Changes to a minibinder against bacterial mannose-1-phosphate guanylyltransferase

The surface that this minibinder covered on bacterial mannose-1-phosphate guanylyltransferase had two main parts: a loop carrying a tyrosine, and a neighbouring stretch of strands and loop where acidic and hydrophobic side chains mixed. The 65-residue binder met them with two helices.

The target sequence was: MIHNLMYIELKTGYCDDGPAWIGYVKTSKTKNTIYFNNHAFQKSIGNYSNYIDIENGDEYWISGLKKKESNRHWAGHGKIMIDQRAVKEYLTLINEQELPLHLFEIVKIEDTFPIERVHKLLNEKRA

The binder started as: GLSEREREAIAELIRILEALPIFLGRIARKAAFLGPNDPRVREQFERGRRFFEEKLDEWIRKNLQ

Predicted structure:
Amino acid sequence: MIHNLMYIELKTGYCDDGPAWIGYVKTSKTKNTIYFNNHAFQKSIGNYSNYIDIENGDEYWISGLKKKESNRHWAGHGKIMIDQRAVKEYLTLINEQELPLHLFEIVKIEDTFPIERVHKLLNEKRA
Amino acid sequence: GLSEREREAIAELIRILEALPIFLGRIARKAAFLGPNDPRVREQFERGRRFFEEKLDEWIRKNLQ
Repeated sequence: MIHNLMYIELKTGYCDDGPAWIGYVKTSKTKNTIYFNNHAFQKSIGNYSNYIDIENGDEYWISGLKKKESNRHWAGHGKIMIDQRAVKEYLTLINEQELPLHLFEIVKIEDTFPIERVHKLLNEKRA
Repeated sequence: GLSEREREAIAELIRILEALPIFLGRIARKAAFLGPNDPRVREQFERGRRFFEEKLDEWIRKNLQ
């Protein structure tokens, strides 16, 4: 299983002030499902989001990392929560030696991937 | 033309108004996903409506004295 470092932003509320993360995602064998932080997402092409949480319908923007500008999507604001395990890899990617703490909050993200729960949901979900 | 202050005020108002259809679309899609009677749909709708009303009132007080 390959874990890729990605940017994840919850698209909520009126002005896109939802939380955002840089962390390691897990991709399902078929690549139809992405797992992160005890959530599961599938692609849902829309105007201002590209993924949806398949359990609760929350809309997300999930993308690769930007090198020269904020990772925030569209009107998103606020500090980005970066997985403590990802800081070194991220700094290498953006060619910096120190994380700018006015833009990032270092957090501990658990590798909780609800694979069985999601398989059950997808097979037995009511219409 | 318009002063820098006036241009900034107009741009701010446009941002407030342009977010409305995006927000309403999110509500409609969430209602379709959860069912319209799920309390999370109404809660999200009411929180966003209050935010919009507060931002609009603030803009009016700041710019239409």

Nothing was tested at the bench, so all structures and effects on binding were a model's predictions. Each round changed the parent sequence, meaning the best binder up to that point.

The first round combined Arg26Ala, Lys30Gln and Phe51Tyr. Binder Arg26 and Lys30 had formed salt bridges with target Asp16 and Asp58, respectively, while binder Phe51 rested against target Tyr14 and Cys15. Predicted affinity decreased sharply, and the binder could not be placed reliably. Losing two salt bridges was a plausible cause, though the three changes could not be separated.

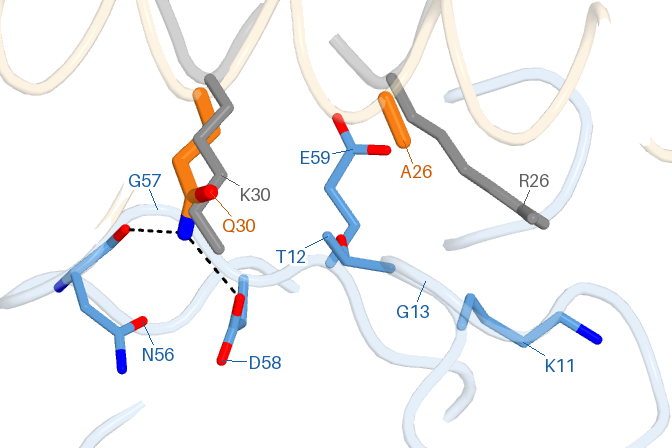
Arg26Ala and Lys30Gln are shown with old side chains in gray, new ones in orange, and target residues including Lys11 and Asp58 in blue. These views use one predicted model apiece and draw its polar contacts as dashes; only those that persist from model to model count as bonds in the text.

The second round made Lys30Gly alone, removing the partner of target Asp58. This was predicted to be severely damaging, and no dependable binding arrangement emerged. The salt bridge probably mattered, although glycine may also have destabilized the first helix.

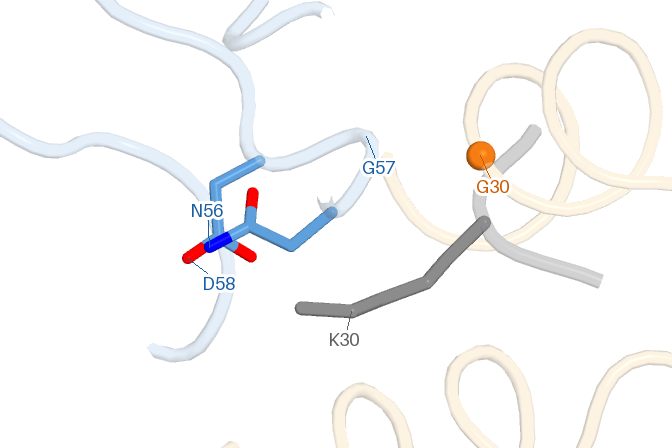
Lys30Gly is shown with target Asn56, Gly57 and Asp58.

Next came Phe33Tyr, at a ring that lay against target Ile52, Ile54, Asn56 and Gly57. The variant outperformed the starting design in silico and became the parent sequence. Tyrosine kept most of that packing and added hydrogen bonds to the target's Ile54 backbone and Lys125, which likely explained the gain.

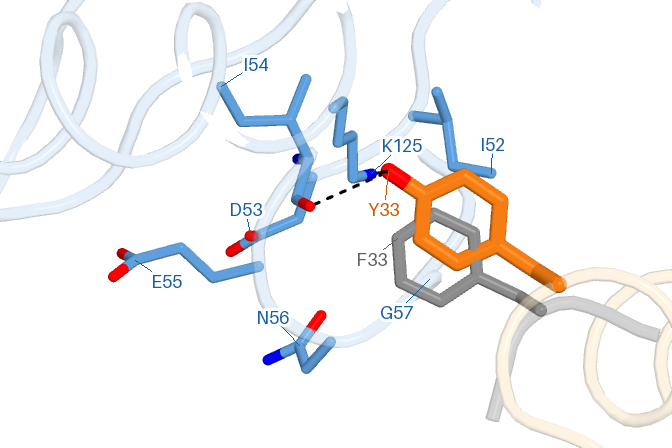
Phe33Tyr appears among target Ile52, Ile54, Gly57 and Lys125.

Round four tried Ile22Arg, where the isoleucine touched target Tyr48 and Trp74. The change was predicted to be tolerated, without clear benefit, and was not kept. Arginine retained both aromatic contacts and added a salt bridge to target Asp16, while binder Phe51 lost touch with target Cys15. Gain and loss may have cancelled.

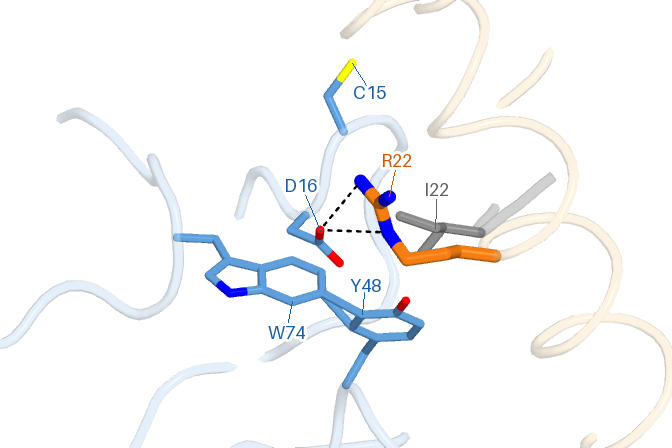
Ile22Arg is drawn beside target Asp16, Tyr48 and Trp74.

In round five, Ala19Ser added a hydroxyl to a small side chain nestled against target Tyr14. Predicted affinity decreased. Serine hydrogen-bonded to the target's Cys15 backbone, but both it and binder Leu20 lost contact with target Tyr14, and binder Arg26 lost its bond to target Gly13. One new polar contact apparently could not repay a disturbed fit along the loop.

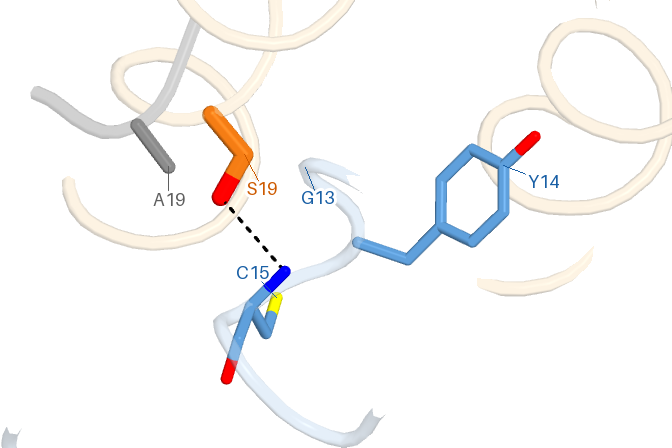
Ala19Ser is shown with target Gly13, Tyr14 and Cys15.

Round six introduced Gln44Glu in the second helix, where glutamine leaned on target Thr12 and hydrogen-bonded to its backbone. The variant underperformed in silico. Glutamate left that threonine and only grazed target Tyr14, with which binder Ile16, Ala19 and Leu20 also lost contacts. Unlike glutamine, a charged glutamate side chain cannot donate a hydrogen bond, and in this setting it seemed to find no substitute interaction.

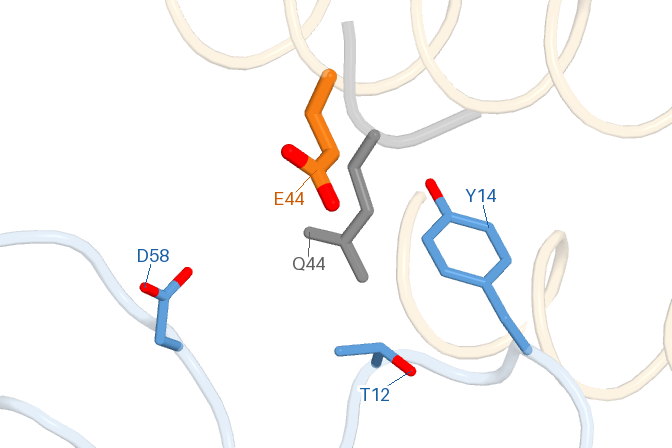
Gln44Glu appears with target Thr12, Tyr14 and Asp58.

Lys30His, Tyr33Lys and Phe51Tyr came together in round seven. The old residues had, respectively, paired with target Asp58, covered target Ile52 and Ile54, and touched target Tyr14 and Cys15. The set was predicted to be highly damaging, leaving the binder's placement uncertain. Giving up both a salt bridge and an aromatic ring may have loosened its hold on the strands.

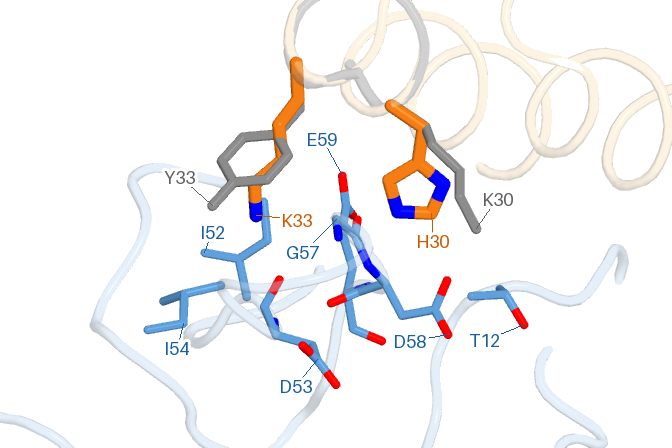
Tyr33Lys and Lys30His are laid onto the earlier design's pose near target Ile52, Ile54 and Asp58.

Round eight made Phe52Leu, at a second-helix residue in contact with target Tyr14. This was predicted to be advantageous and joined Tyr33 in the parent sequence. Leucine still touched target Tyr14, while binder Phe23 gained contact with target Gly13 and binder Lys30 gained a hydrogen bond to the target's Asn56 backbone. Perhaps the smaller side chain let the helices settle more snugly.

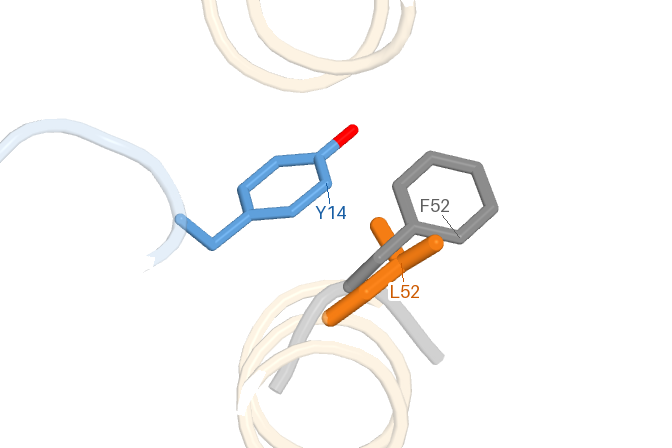
Phe52Leu is drawn next to target Tyr14.

Round nine brought Arg29Leu, Tyr33Ile and Phe51Ile. Binder Arg29 had paired with target Glu59, binder Tyr33 had sat over target Ile52 and Ile54, and binder Phe51 had touched target Tyr14, Cys15 and Asp17. Predicted affinity decreased steeply. All three replacements still packed against the target, but the salt bridge and the tyrosine's hydrogen bonds were gone, suggesting that hydrophobic contact alone was a poor substitute.

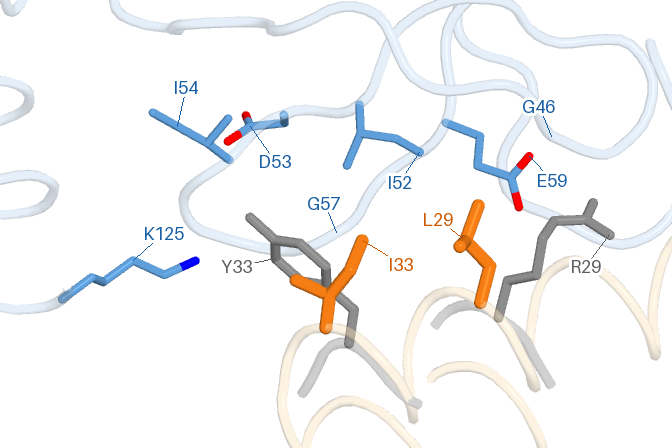
Tyr33Ile and Arg29Leu are shown with target Ile52, Gly57 and Glu59.

In round ten, Arg26Tyr replaced a residue that bridged to target Asp16 and hydrogen-bonded to the target backbone at Lys11 and Gly13, despite the positive charge of that lysine nearby. The variant underperformed badly in silico. Tyrosine kept the bond to target Lys11 but lost the other bond and the bridge, and several first-helix contacts with target Tyr14 disappeared. Arginine seemed to anchor this loop, outweighing any repulsion.

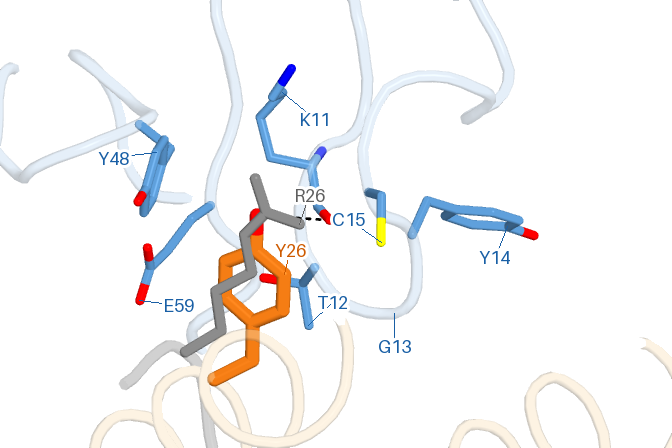
Arg26Tyr appears beside target Lys11, Thr12, Gly13 and Glu59.

Round eleven repeated Gln44Glu, now with binder Leu52 present and the glutamine still bonded to the target's Thr12 backbone. The decrease in predicted affinity was large, and no trustworthy complex was obtained. The missing hydrogen bond donor may again have gone uncompensated.

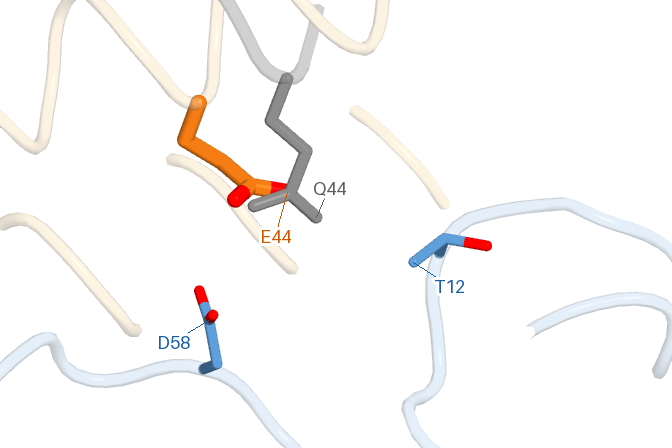
Gln44Glu is drawn with target Thr12 and Asp58.

Round twelve combined Arg29His, Lys30His and Leu52Val, at residues that had engaged target Glu59, Asp58 and Tyr14, respectively. Together they were predicted to be very damaging, and the binding geometry was unresolved. Histidine is shorter and mostly uncharged at neutral pH, so it probably sustained neither salt bridge, though valine may also have contributed.

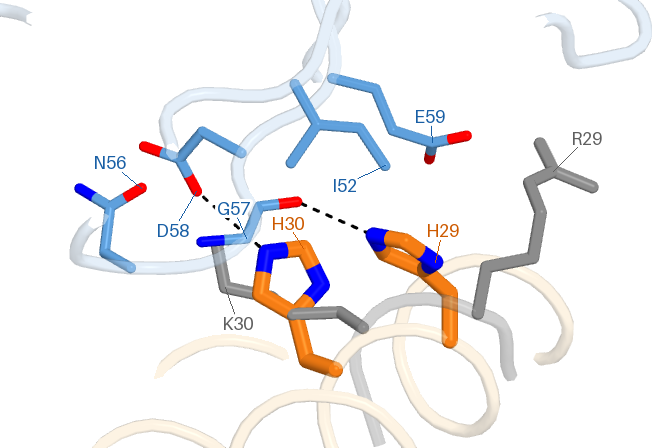
Lys30His and Arg29His are shown near target Asp58 and Glu59.

Leu17Asp, Arg29Lys and Lys30Leu followed in round thirteen. The leucine had only brushed target Tyr14, while the two basic residues paired with target Glu59 and Asp58. This variant greatly underperformed in silico, with no reliable contacts to inspect. Binder position 29 stayed positive, but position 30 lost its charge, and aspartate could have disrupted the binder's own packing.

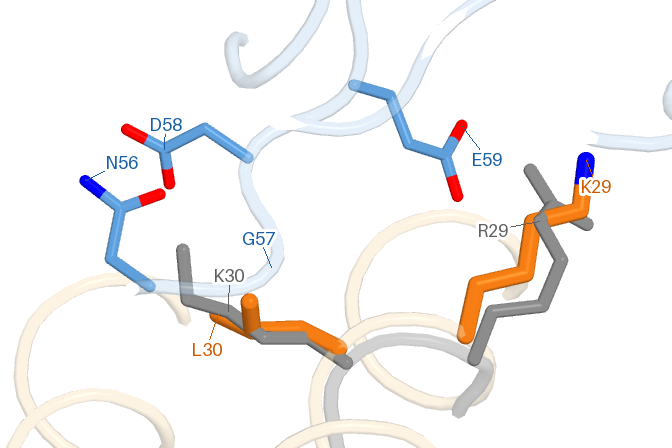
Lys30Leu and Arg29Lys are overlaid on the earlier design's pose beside target Asp58 and Glu59.

Round fourteen combined Ile22Arg, Gln44Glu and Phe51Glu. The isoleucine had touched target Tyr48 and Trp74, the glutamine target Thr12, and the phenylalanine target Tyr14, Cys15 and Asp17. Predicted affinity increased greatly, and all three changes entered the parent sequence.

Binder Arg22 kept the aromatic contacts and bridged to target Asp16. Binder Glu44 now hydrogen-bonded to target Thr12 and the target's Gly13 backbone, and binder Glu51 to the target's Tyr14 backbone. Binder Arg47 and Lys55 also gained contacts with this loop. Since Ile22Arg alone had been neutral and Gln44Glu alone damaging, the changes may have cooperated in a polar network. Phe51Glu was never tried alone, so its share was unknown.

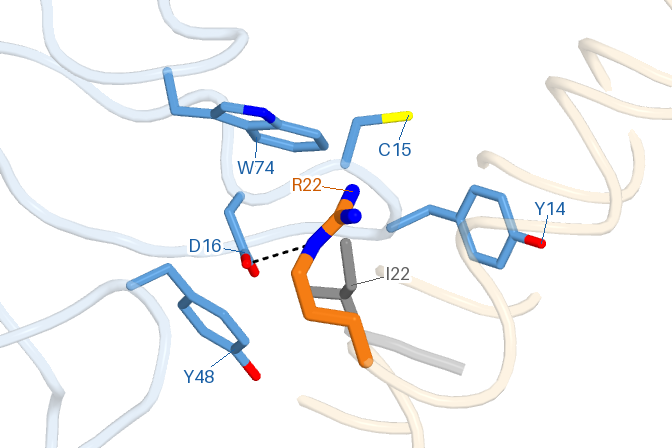
Ile22Arg appears with target Tyr14, Asp16, Tyr48 and Trp74.

In round fifteen, Tyr33Phe removed the hydroxyl from a residue that still bonded to the target's Ile54 backbone, though no longer to target Lys125. Predicted affinity was essentially unchanged, and tyrosine stayed. Phenylalanine lost the bond but extended its packing to target Glu55 and Asn56. In this setting the ring seemed to matter more than the hydroxyl.

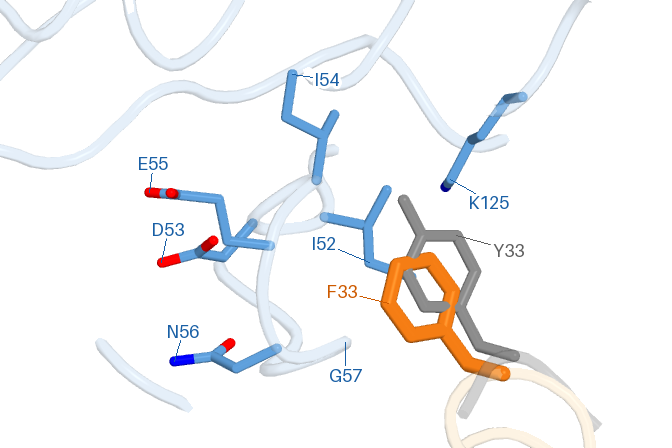
Tyr33Phe is drawn among target Ile52, Ile54, Glu55 and Asn56.

Round sixteen made Lys30Ser, Leu34His and Leu52Glu. The lysine had engaged target Asp58 and Asn56, and the leucines had touched target Asn56 and Tyr14, respectively. The combination was predicted to be severely damaging and gave no credible placement. The lost salt bridge was again a suspect, as was making two hydrophobic contacts polar.

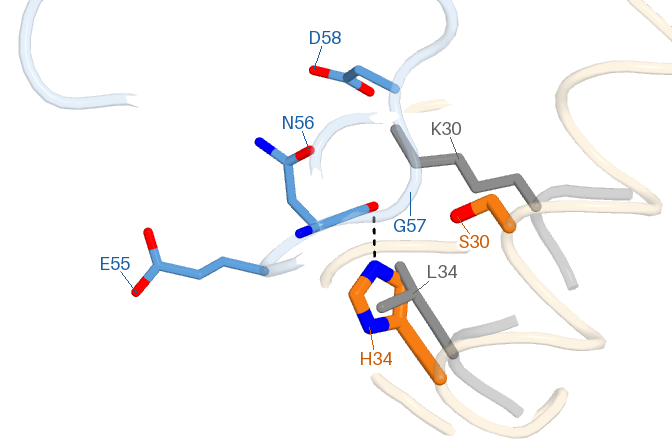
Leu34His and Lys30Ser are shown beside target Asn56 and Asp58.

In round seventeen, Leu17Phe enlarged a side chain that scarcely reached target Tyr14. It was predicted to be tolerated but no better, and was not carried forward. Although binder Glu51 gained contact with target Gly13, the new ring remained peripheral, which probably explained the lack of effect.

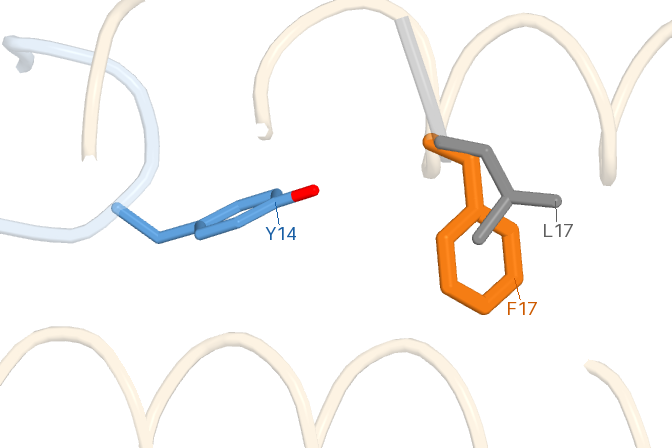
Leu17Phe appears with target Tyr14.

Round eighteen combined Arg22Ile, Phe23Leu and Glu51Asp. The arginine had bridged to target Asp16, the phenylalanine had covered target Gly13 and Tyr14, and the glutamate had bonded to that tyrosine's backbone. The variant underperformed the parent sequence by a wide margin in silico. Aspartate kept the backbone bond, but the bridge and the glycine contact were lost, and binder Glu44 lay near the like charge of target Asp58. Any of these could have contributed.

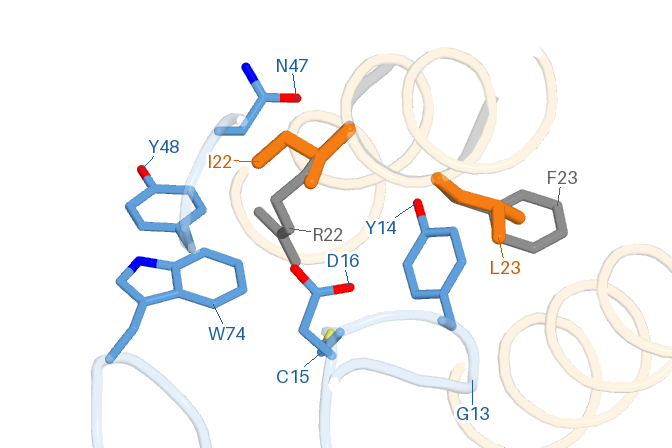
Arg22Ile and Phe23Leu are drawn with target Gly13, Tyr14, Asp16 and Tyr48.

The best design overall came from round fourteen. It carried Ile22Arg, Phe33Tyr, Gln44Glu, Phe51Glu and Phe52Leu, had a confidently modelled interface, and far outperformed the start in silico.

Its sequence was: GLSEREREAIAELIRILEALPRFLGRIARKAAYLGPNDPRVREEFERGRRELEEKLDEWIRKNLQ

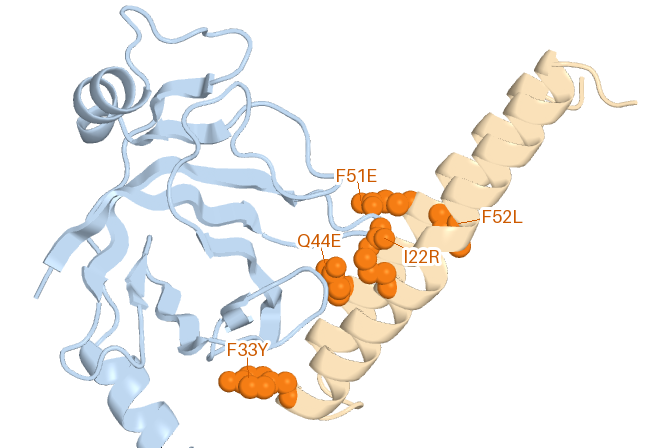
The whole final complex shows the target in pale blue, the binder in pale orange, and side chains that differ from the start as orange spheres.

Against this target, the predictions favored long, positive side chains on the first helix: binder Arg22 and Arg26 facing target Asp16, binder Arg29 facing target Glu59, and binder Lys30 facing target Asp58. Single changes supported this most directly at binder positions 26 and 30. The predictions also favored an aromatic ring at binder position 33, over target Ile52 and Ile54.

Around target Tyr14, the preferred design used nonpolar binder Ala19, Leu20, Phe23 and Leu52, while binder Glu44 and Glu51 hydrogen-bonded to the loop, a pair favored as a set with Arg22. What the predictions argued against was introducing binder Glu44 alone, placing serine at position 19, or stripping positive charge from the helix that faced the target's acidic residues.